Side-chain requirements of a minibinder against 50S ribosomal protein L17

The surface that the binder covers on bacterial 50S ribosomal protein L17 comprises an exposed strand edge, with a helical face on one side and further strands and a loop on the other. It mixes hydrophobic patches with basic side chains. All structures here are computed, and every effect on binding is a prediction, not a measurement.

Target sequence: MRHRKKGRRLGRFSSEKNALMRNLLTSLFKYESVITTEAKAKELIPVAEKVISIARKQDINAIRRVSGIIYEKEVASKIFSSTDLFRKESGHFHVYKLGVRQGDGAPLVKIALIK

Starting binder, 68 residues: MSEIELMKELFKDYPDVEVSPYPEGPEPGFFEVTRGEITVPVLDIENADKEMMEKIAEAIREEFYENQ

Initially, the binder's third strand pairs with the target backbone at Ile35, while its second helix covers target Ile35, Leu98 and Leu108. Each trial mutates the best binder so far, the incumbent, and is compared with it.

Trial 1 introduces Tyr22His + Pro41Phe + Val42Ile. Tyr22, in a loop, hydrogen-bonds to target Asn23 and Ser27. On the third strand, Pro41 lies against target Tyr31, Ser33 and Val34, and Val42 against Ile35. The modelled interface deteriorates, and the binder cannot be placed reliably. Histidine may lack tyrosine's reach, or the larger strand residues may disturb the pairing.

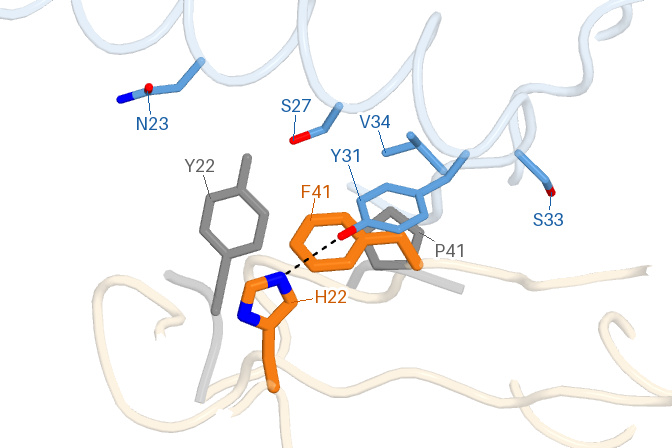
Pro41Phe and Tyr22His near target Asn23, Ser27 and Tyr31, with old side chains gray, new ones orange and target residues blue. Here and below, any dashes link polar atoms that lie close in one sampled model; a bond that most other predictions lack is treated as absent in the text.

Trial 2 makes Glu32Gln + Ile45Val + Lys55Arg + Glu63Thr. The first three residues graze target Tyr31, Thr36 and Leu108, and Leu98, respectively; Glu63, on the second helix, forms a salt bridge with target Lys110. The predicted effect is strongly positive, and this variant becomes the incumbent. Thr63 hydrogen-bonds to Lys110, and Asp44 gains contacts with target Thr36 and Thr37, although some contacts with the helical face fade. The salt bridge seems dispensable, but no single mutation can be credited.

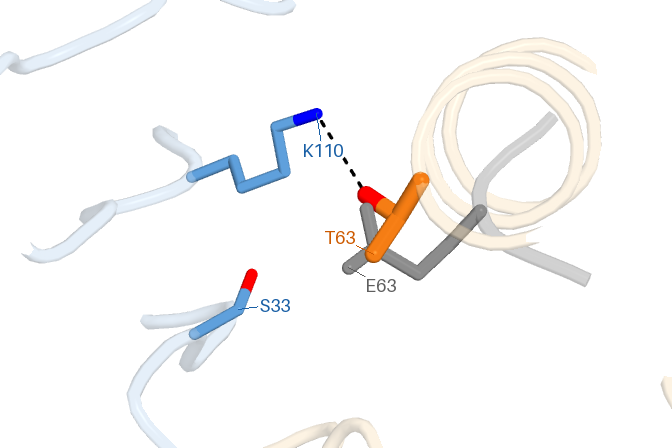
Glu63Thr with target Ser33 and Lys110.

In trial 3, Val42Lys + Ala48Gln + Met52Arg + Arg55Glu alters the valine against target Ile35, the methionine over target Gly99 to Arg101 and Leu108, and two residues lightly touching that region. The modelled interface deteriorates sharply, leaving no dependable placement. Charges on hydrophobic surfaces are a plausible cause, particularly with Arg52 near the target's own Arg101.

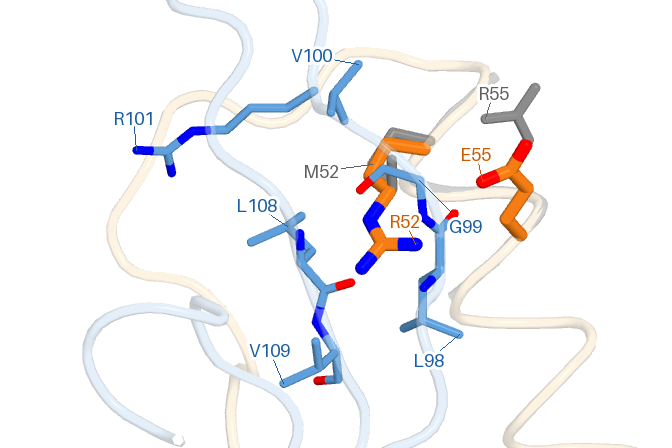
Met52Arg and Arg55Glu, laid onto the earlier design's pose, near target Leu98, Arg101 and Leu108.

Trial 4 changes a loop with Glu24Pro + Gly25Met. Glu24 sits near the like-charged target Glu72, and Gly25 has no lasting contact. The modelled interface improves, and both mutations are retained. Met25 rests against target Leu20 and Asn23, Pro24 brushes Asn23, and Tyr22 and Phe30 recover contacts with the helical face. Relief of repulsion and added hydrophobic cover could both contribute.

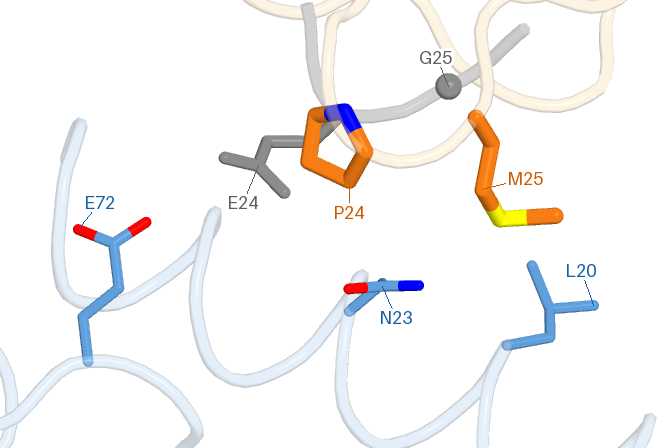
Glu24Pro and Gly25Met with target Leu20, Asn23 and Glu72.

Trial 5 pairs Glu3Asp + Phe30Tyr. Glu3, on the first helix, is away from the interface, while Phe30, on the second strand, leans on target Leu20. The predicted effect is positive, and the pair is carried forward. Asp3 stays clear of the target, and Tyr30 lightly touches Leu20 and Lys40. A hydroxyl may suit this partly polar rim, but the contacts do not clearly explain the gain.

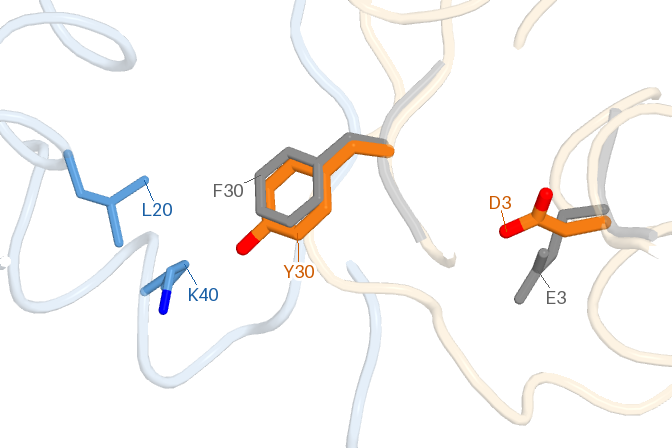
Phe30Tyr and Glu3Asp, with target Leu20 and Lys40.

Trial 6 applies Pro41Leu + Leu43Ile. Both strand residues hydrogen-bond to the backbone of target Ile35; Pro41 also contacts target Tyr31 and Val34, and Leu43 meets Leu24 and Val34. The modelled interface deteriorates. Ile43 preserves leucine's contacts, whereas Leu41 gains a backbone bond to target Ser33 but loses Tyr31. Proline's fit or rigidity may be worth more than that bond.

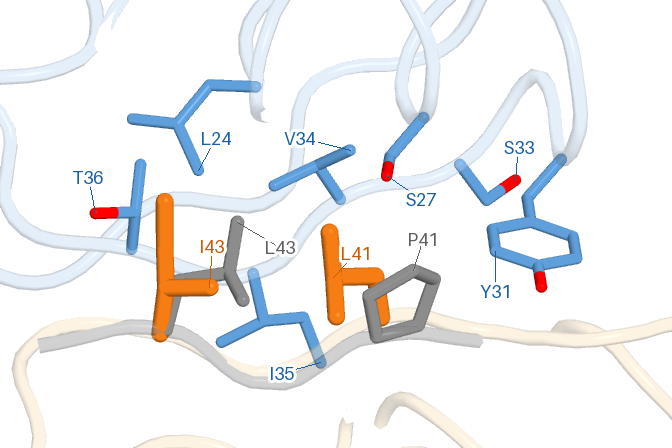
Leu43Ile and Pro41Leu with target Leu24, Tyr31, Ser33, Val34 and Ile35.

In trial 7, Glu46Pro + Ala48Leu + Glu62Arg replaces two glutamates without stable target contacts and a loop alanine that skims target Arg101. The modelled interface improves, giving a new incumbent. The Pro46 backbone hydrogen-bonds to Arg101, Leu48 lightly contacts Arg101 and Leu108, and Arg62 remains unengaged. Val45 and Asp49 gain contacts with target Thr36 and Gln102, suggesting a better-seated loop, perhaps stiffened by proline.

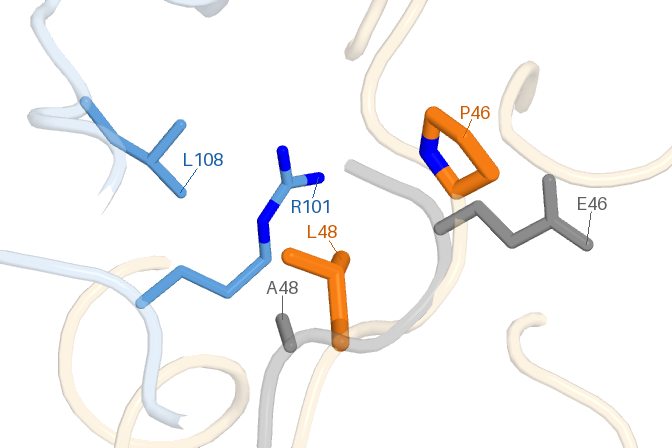
Ala48Leu and Glu46Pro with target Arg101 and Leu108.

Trial 8 combines Val40Ile + Val42Lys + Gln68Leu. Both valines lie against target Ile35, and the terminal Gln68 bonds through its backbone to target Lys110. The predicted effect is strongly negative. Those contacts persist, and Ile40 also reaches target Ser33, but Met25 loses target Leu20. A lysine beside the hydrophobic Ile35 is one likely burden.

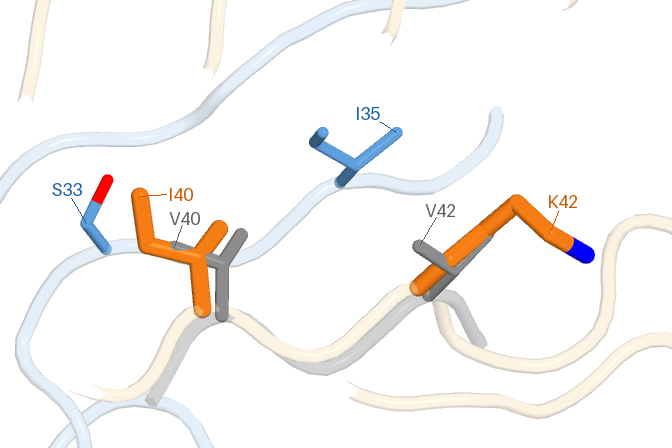
Val40Ile and Val42Lys with target Ser33 and Ile35.

Trial 9 makes Gln32Phe + Thr39Leu + Asp44His + Gln68Tyr. Gln32 grazes target Tyr31 and Thr39 rests on it; Asp44, just beyond the third strand, forms a salt bridge with target Lys40, and Gln68 bonds to Lys110. The modelled interface deteriorates markedly. Phe32 and Leu39 both contact Tyr31, but His44 meets Lys40 without a salt bridge and Tyr68 disengages. The added hydrophobic contact apparently cannot repay the lost polar ones.

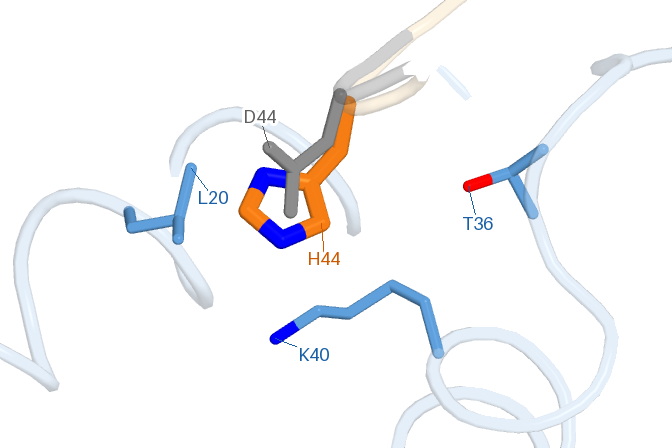
Asp44His with target Leu20, Thr36 and Lys40.

Trial 10 brings Leu43Phe + Leu48Ser, changing the leucine against target Leu24 and Val34 and the one brushing target Arg101 and Leu108. Here the predicted effect is negative. Phe43 keeps the backbone bonds and extends to target Ser27, while Ser48 retains light contacts. The ring may be too bulky, or serine too polar; the contacts do not decide.

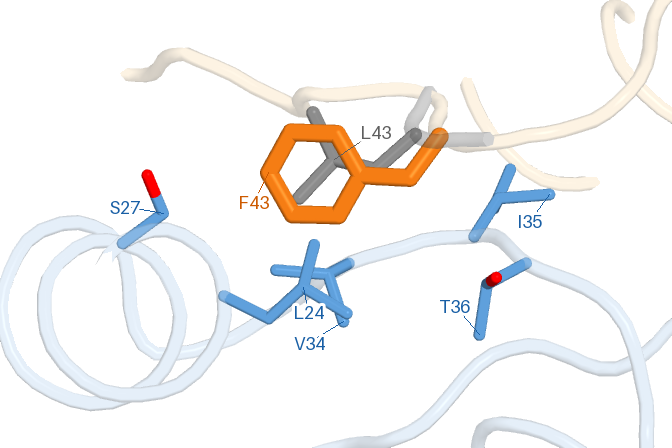
Leu43Phe with target Leu24, Ser27 and Val34.

Trial 11 introduces Pro24Gln + Val40Tyr + Met52Arg. Pro24 skims target Asn23, Val40 contacts target Ile35, and Met52 covers target Gly99, Val100 and Leu108. The modelled interface deteriorates severely, with no trustworthy arrangement of the chains. As in trial 3, arginine at 52 is suspect, though Tyr40 could also crowd the strand.

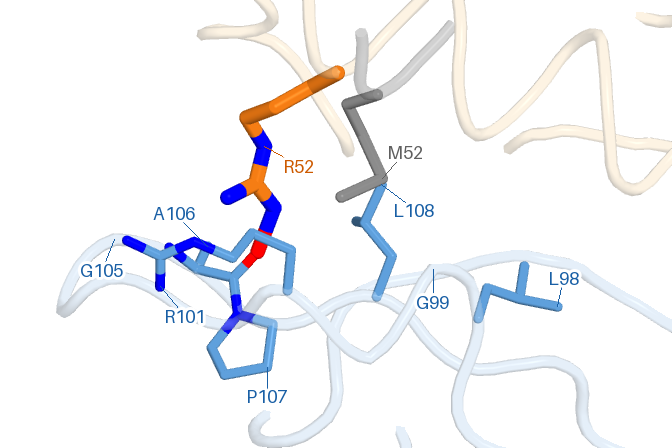
Met52Arg near target Leu98, Gly99, Arg101 and Leu108.

In trial 12, Val42Met + Asp44Ser replaces a valine on target Ile35 and the salt-bridge partner of target Lys40. A large negative effect is predicted. Met42 still meets Ile35, but Ile56 no longer does, and Ser44 only grazes target Thr36, Thr37 and Lys40. The missing charge probably matters, and methionine may also displace the neighbouring helix.

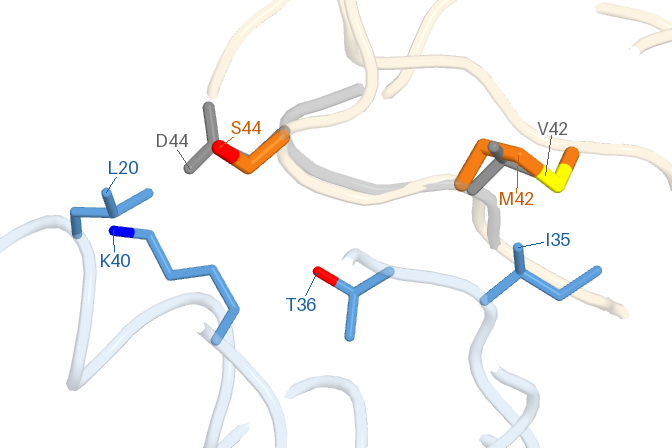
Asp44Ser and Val42Met with target Ile35, Thr36 and Lys40.

Trial 13 tests Gln32Val + Leu48Val, at positions in light contact with target Tyr31 and with target Arg101 and Leu108, respectively. The modelled interface deteriorates. Val32 leaves the target, and Val48 sits more firmly against Arg101 but misses Leu108. These small shifts offer no clear explanation.

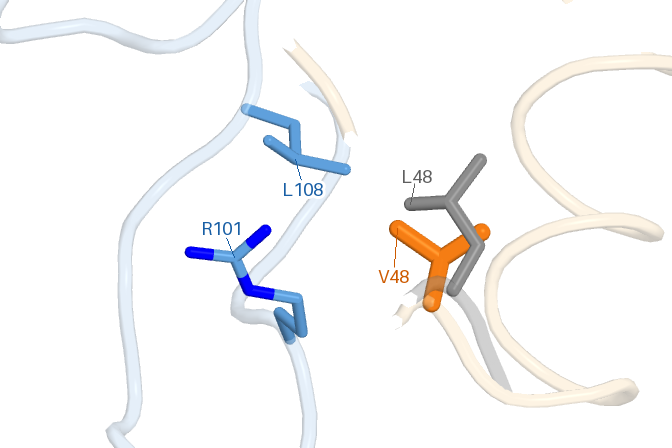
Leu48Val with target Arg101 and Leu108.

Trial 14 applies Thr39Ile + Pro41Gly + Asp44Glu. Thr39 and Pro41 both contact target Tyr31, and Asp44 pairs with target Lys40. The predicted effect is strongly negative, and the binder's position becomes uncertain. Glycine may loosen the pairing strand, while glutamate, though still acidic, may place its charge differently.

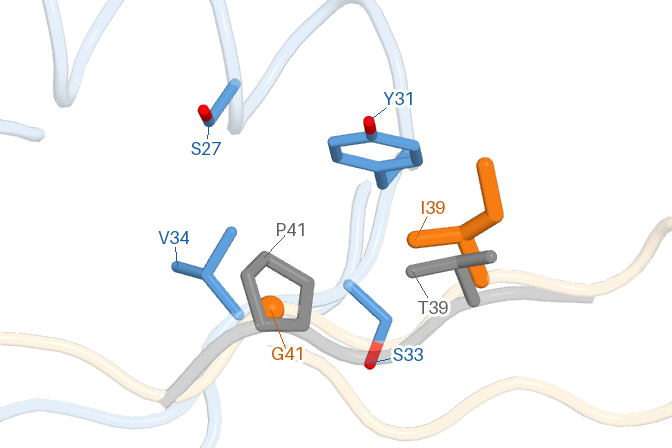
Pro41Gly and Thr39Ile, laid onto the earlier design's pose, near target Tyr31, Ser33 and Val34.

Trial 15 makes Leu43Ile + Met52Gly, where leucine contacts target Leu24 and Val34 and methionine covers target Gly99, Val100 and Leu108. The modelled interface is essentially unchanged, and the incumbent stands. Ile43 keeps Leu24 and the backbone bonds; Gly52 scarcely reaches Leu108, which Ile56 now contacts. Methionine thus appears dispensable here, and the tolerance of Ile43 points toward Leu41 as the liability in trial 6.

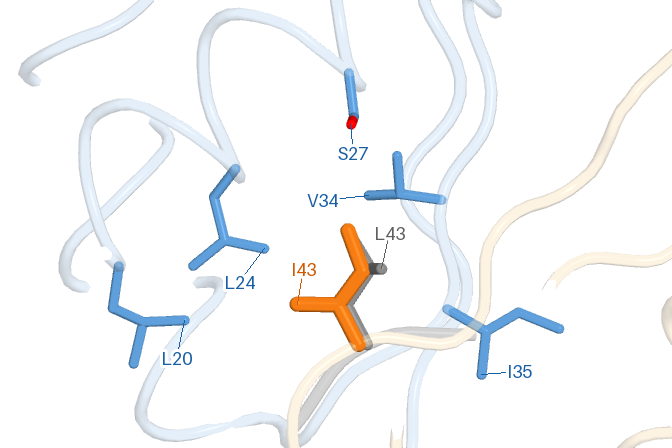
Leu43Ile with target Leu24, Val34 and Ile35.

Trial 16 combines Gln32Leu + Leu43Gln + Ile56Leu + Thr63Asp. The original residues touch target Tyr31, Leu24 and Val34, Ile35, and Lys110, respectively. The modelled interface deteriorates greatly. Leu32 settles against Tyr31, Gln43 hydrogen-bonds to target Ser27, Leu56 adds Leu108 and Asp63 forms a salt bridge with Lys110, but Met25 loses target Leu20. Burying a polar amide at 43 may outweigh the new contacts.

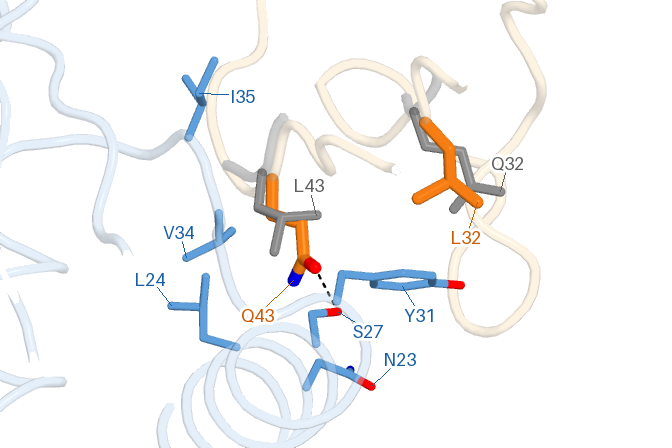
Leu43Gln and Gln32Leu with target Leu24, Ser27, Tyr31 and Val34.

In trial 17, Pro41Glu + Leu48Ile + Met52Phe alters the proline against target Tyr31 and Val34 and two residues near target Leu108. The predicted effect is negative and large. Glu41 hydrogen-bonds to target Ser27 but loses Val34, Ile48 disengages, and Phe52 adds target Arg101. Tyr22 no longer rests against Ser27, suggesting that glutamate intrudes on its site.

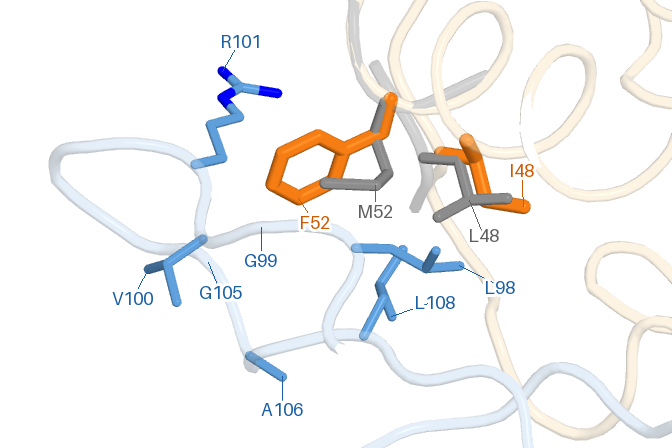
Met52Phe and Leu48Ile with target Gly99, Val100, Arg101 and Leu108.

Trial 18 pairs Tyr30Met + Pro41Arg. Tyr30 now lies against target Leu20, and Pro41 against target Tyr31 and Val34. The modelled interface deteriorates substantially. Arg41 hydrogen-bonds to target Ser27 and Tyr31, but Tyr22 loses Ser27, and neither Met30 nor Met25 holds Leu20. The new bonds seem to come at the expense of the binder's hold on the helical face.

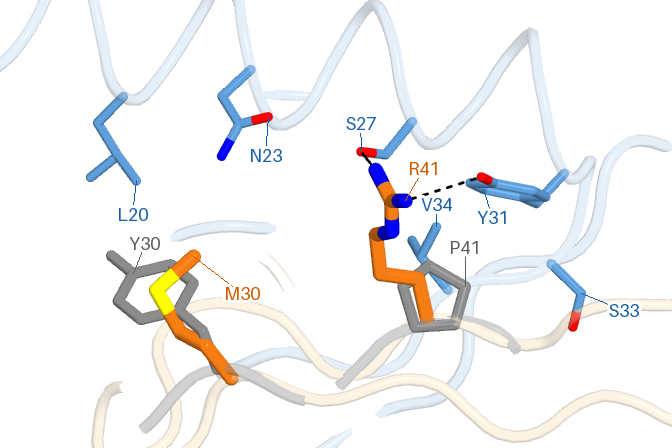
Pro41Arg and Tyr30Met with target Leu20, Ser27 and Tyr31.

Trial 19 introduces Val42Leu + Ile56Phe, on the strand and helix that meet over target Ile35. A strongly negative effect is predicted. Both new residues keep Ile35, and Phe56 also reaches target Leu98 and Leu108. No contact loss explains the result, although two larger side chains may overfill this junction.

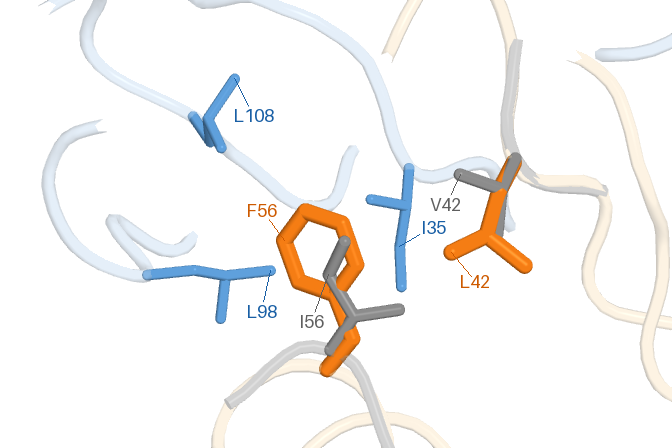
Ile56Phe and Val42Leu with target Ile35, Leu98 and Leu108.

The best design is the incumbent from trial 7, which also carries the mutations of trials 2, 4 and 5. Its interface is modelled with confidence and is predicted to be much better than the starting one.

Final binder: MSDIELMKELFKDYPDVEVSPYPPMPEPGYFQVTRGEITVPVLDVPNLDKEMMERIAEAIRRTFYENQ

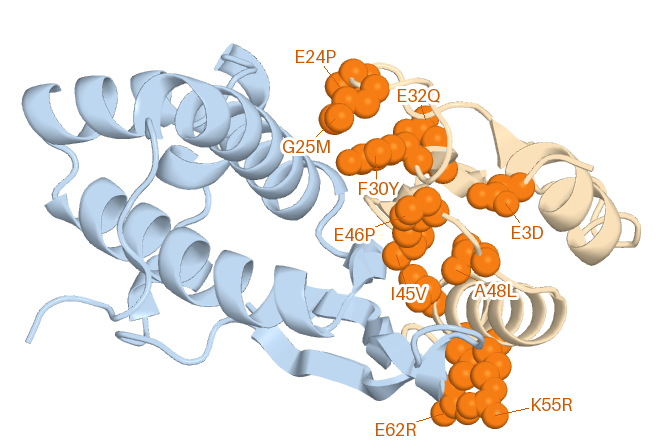
The final complex, with the target pale blue, the binder pale orange and side chains differing from the start as orange spheres.

The predictions favor a binder organized around target Ile35, with backbone pairing through positions 41 and 43 and compact aliphatic cover from Val40, Val42, Ile56 and Ile60. Proline suits 41 and valine 42, since every variant replacing either has a poorer modelled interface. Position 43 suits leucine or, apparently, isoleucine against target Leu24. Because mutations always come in groups, these individual preferences remain inferences.

Around this core, the predictions favor Asp44 opposite target Lys40, Tyr22 bonded to target Asn23 and Ser27, and methionine at 25 and tyrosine at 30 over target Leu20, with no acid at 24 near target Glu72. Pro46 and Leu48 suit the loop beside target Arg101, and a neutral threonine at 63 suffices for target Lys110. Position 52 can be methionine or much smaller. The features to avoid are positive charge at 42 or 52, a polar side chain at 43, extra bulk around target Ile35, and new hydrogen bonds that displace existing packing.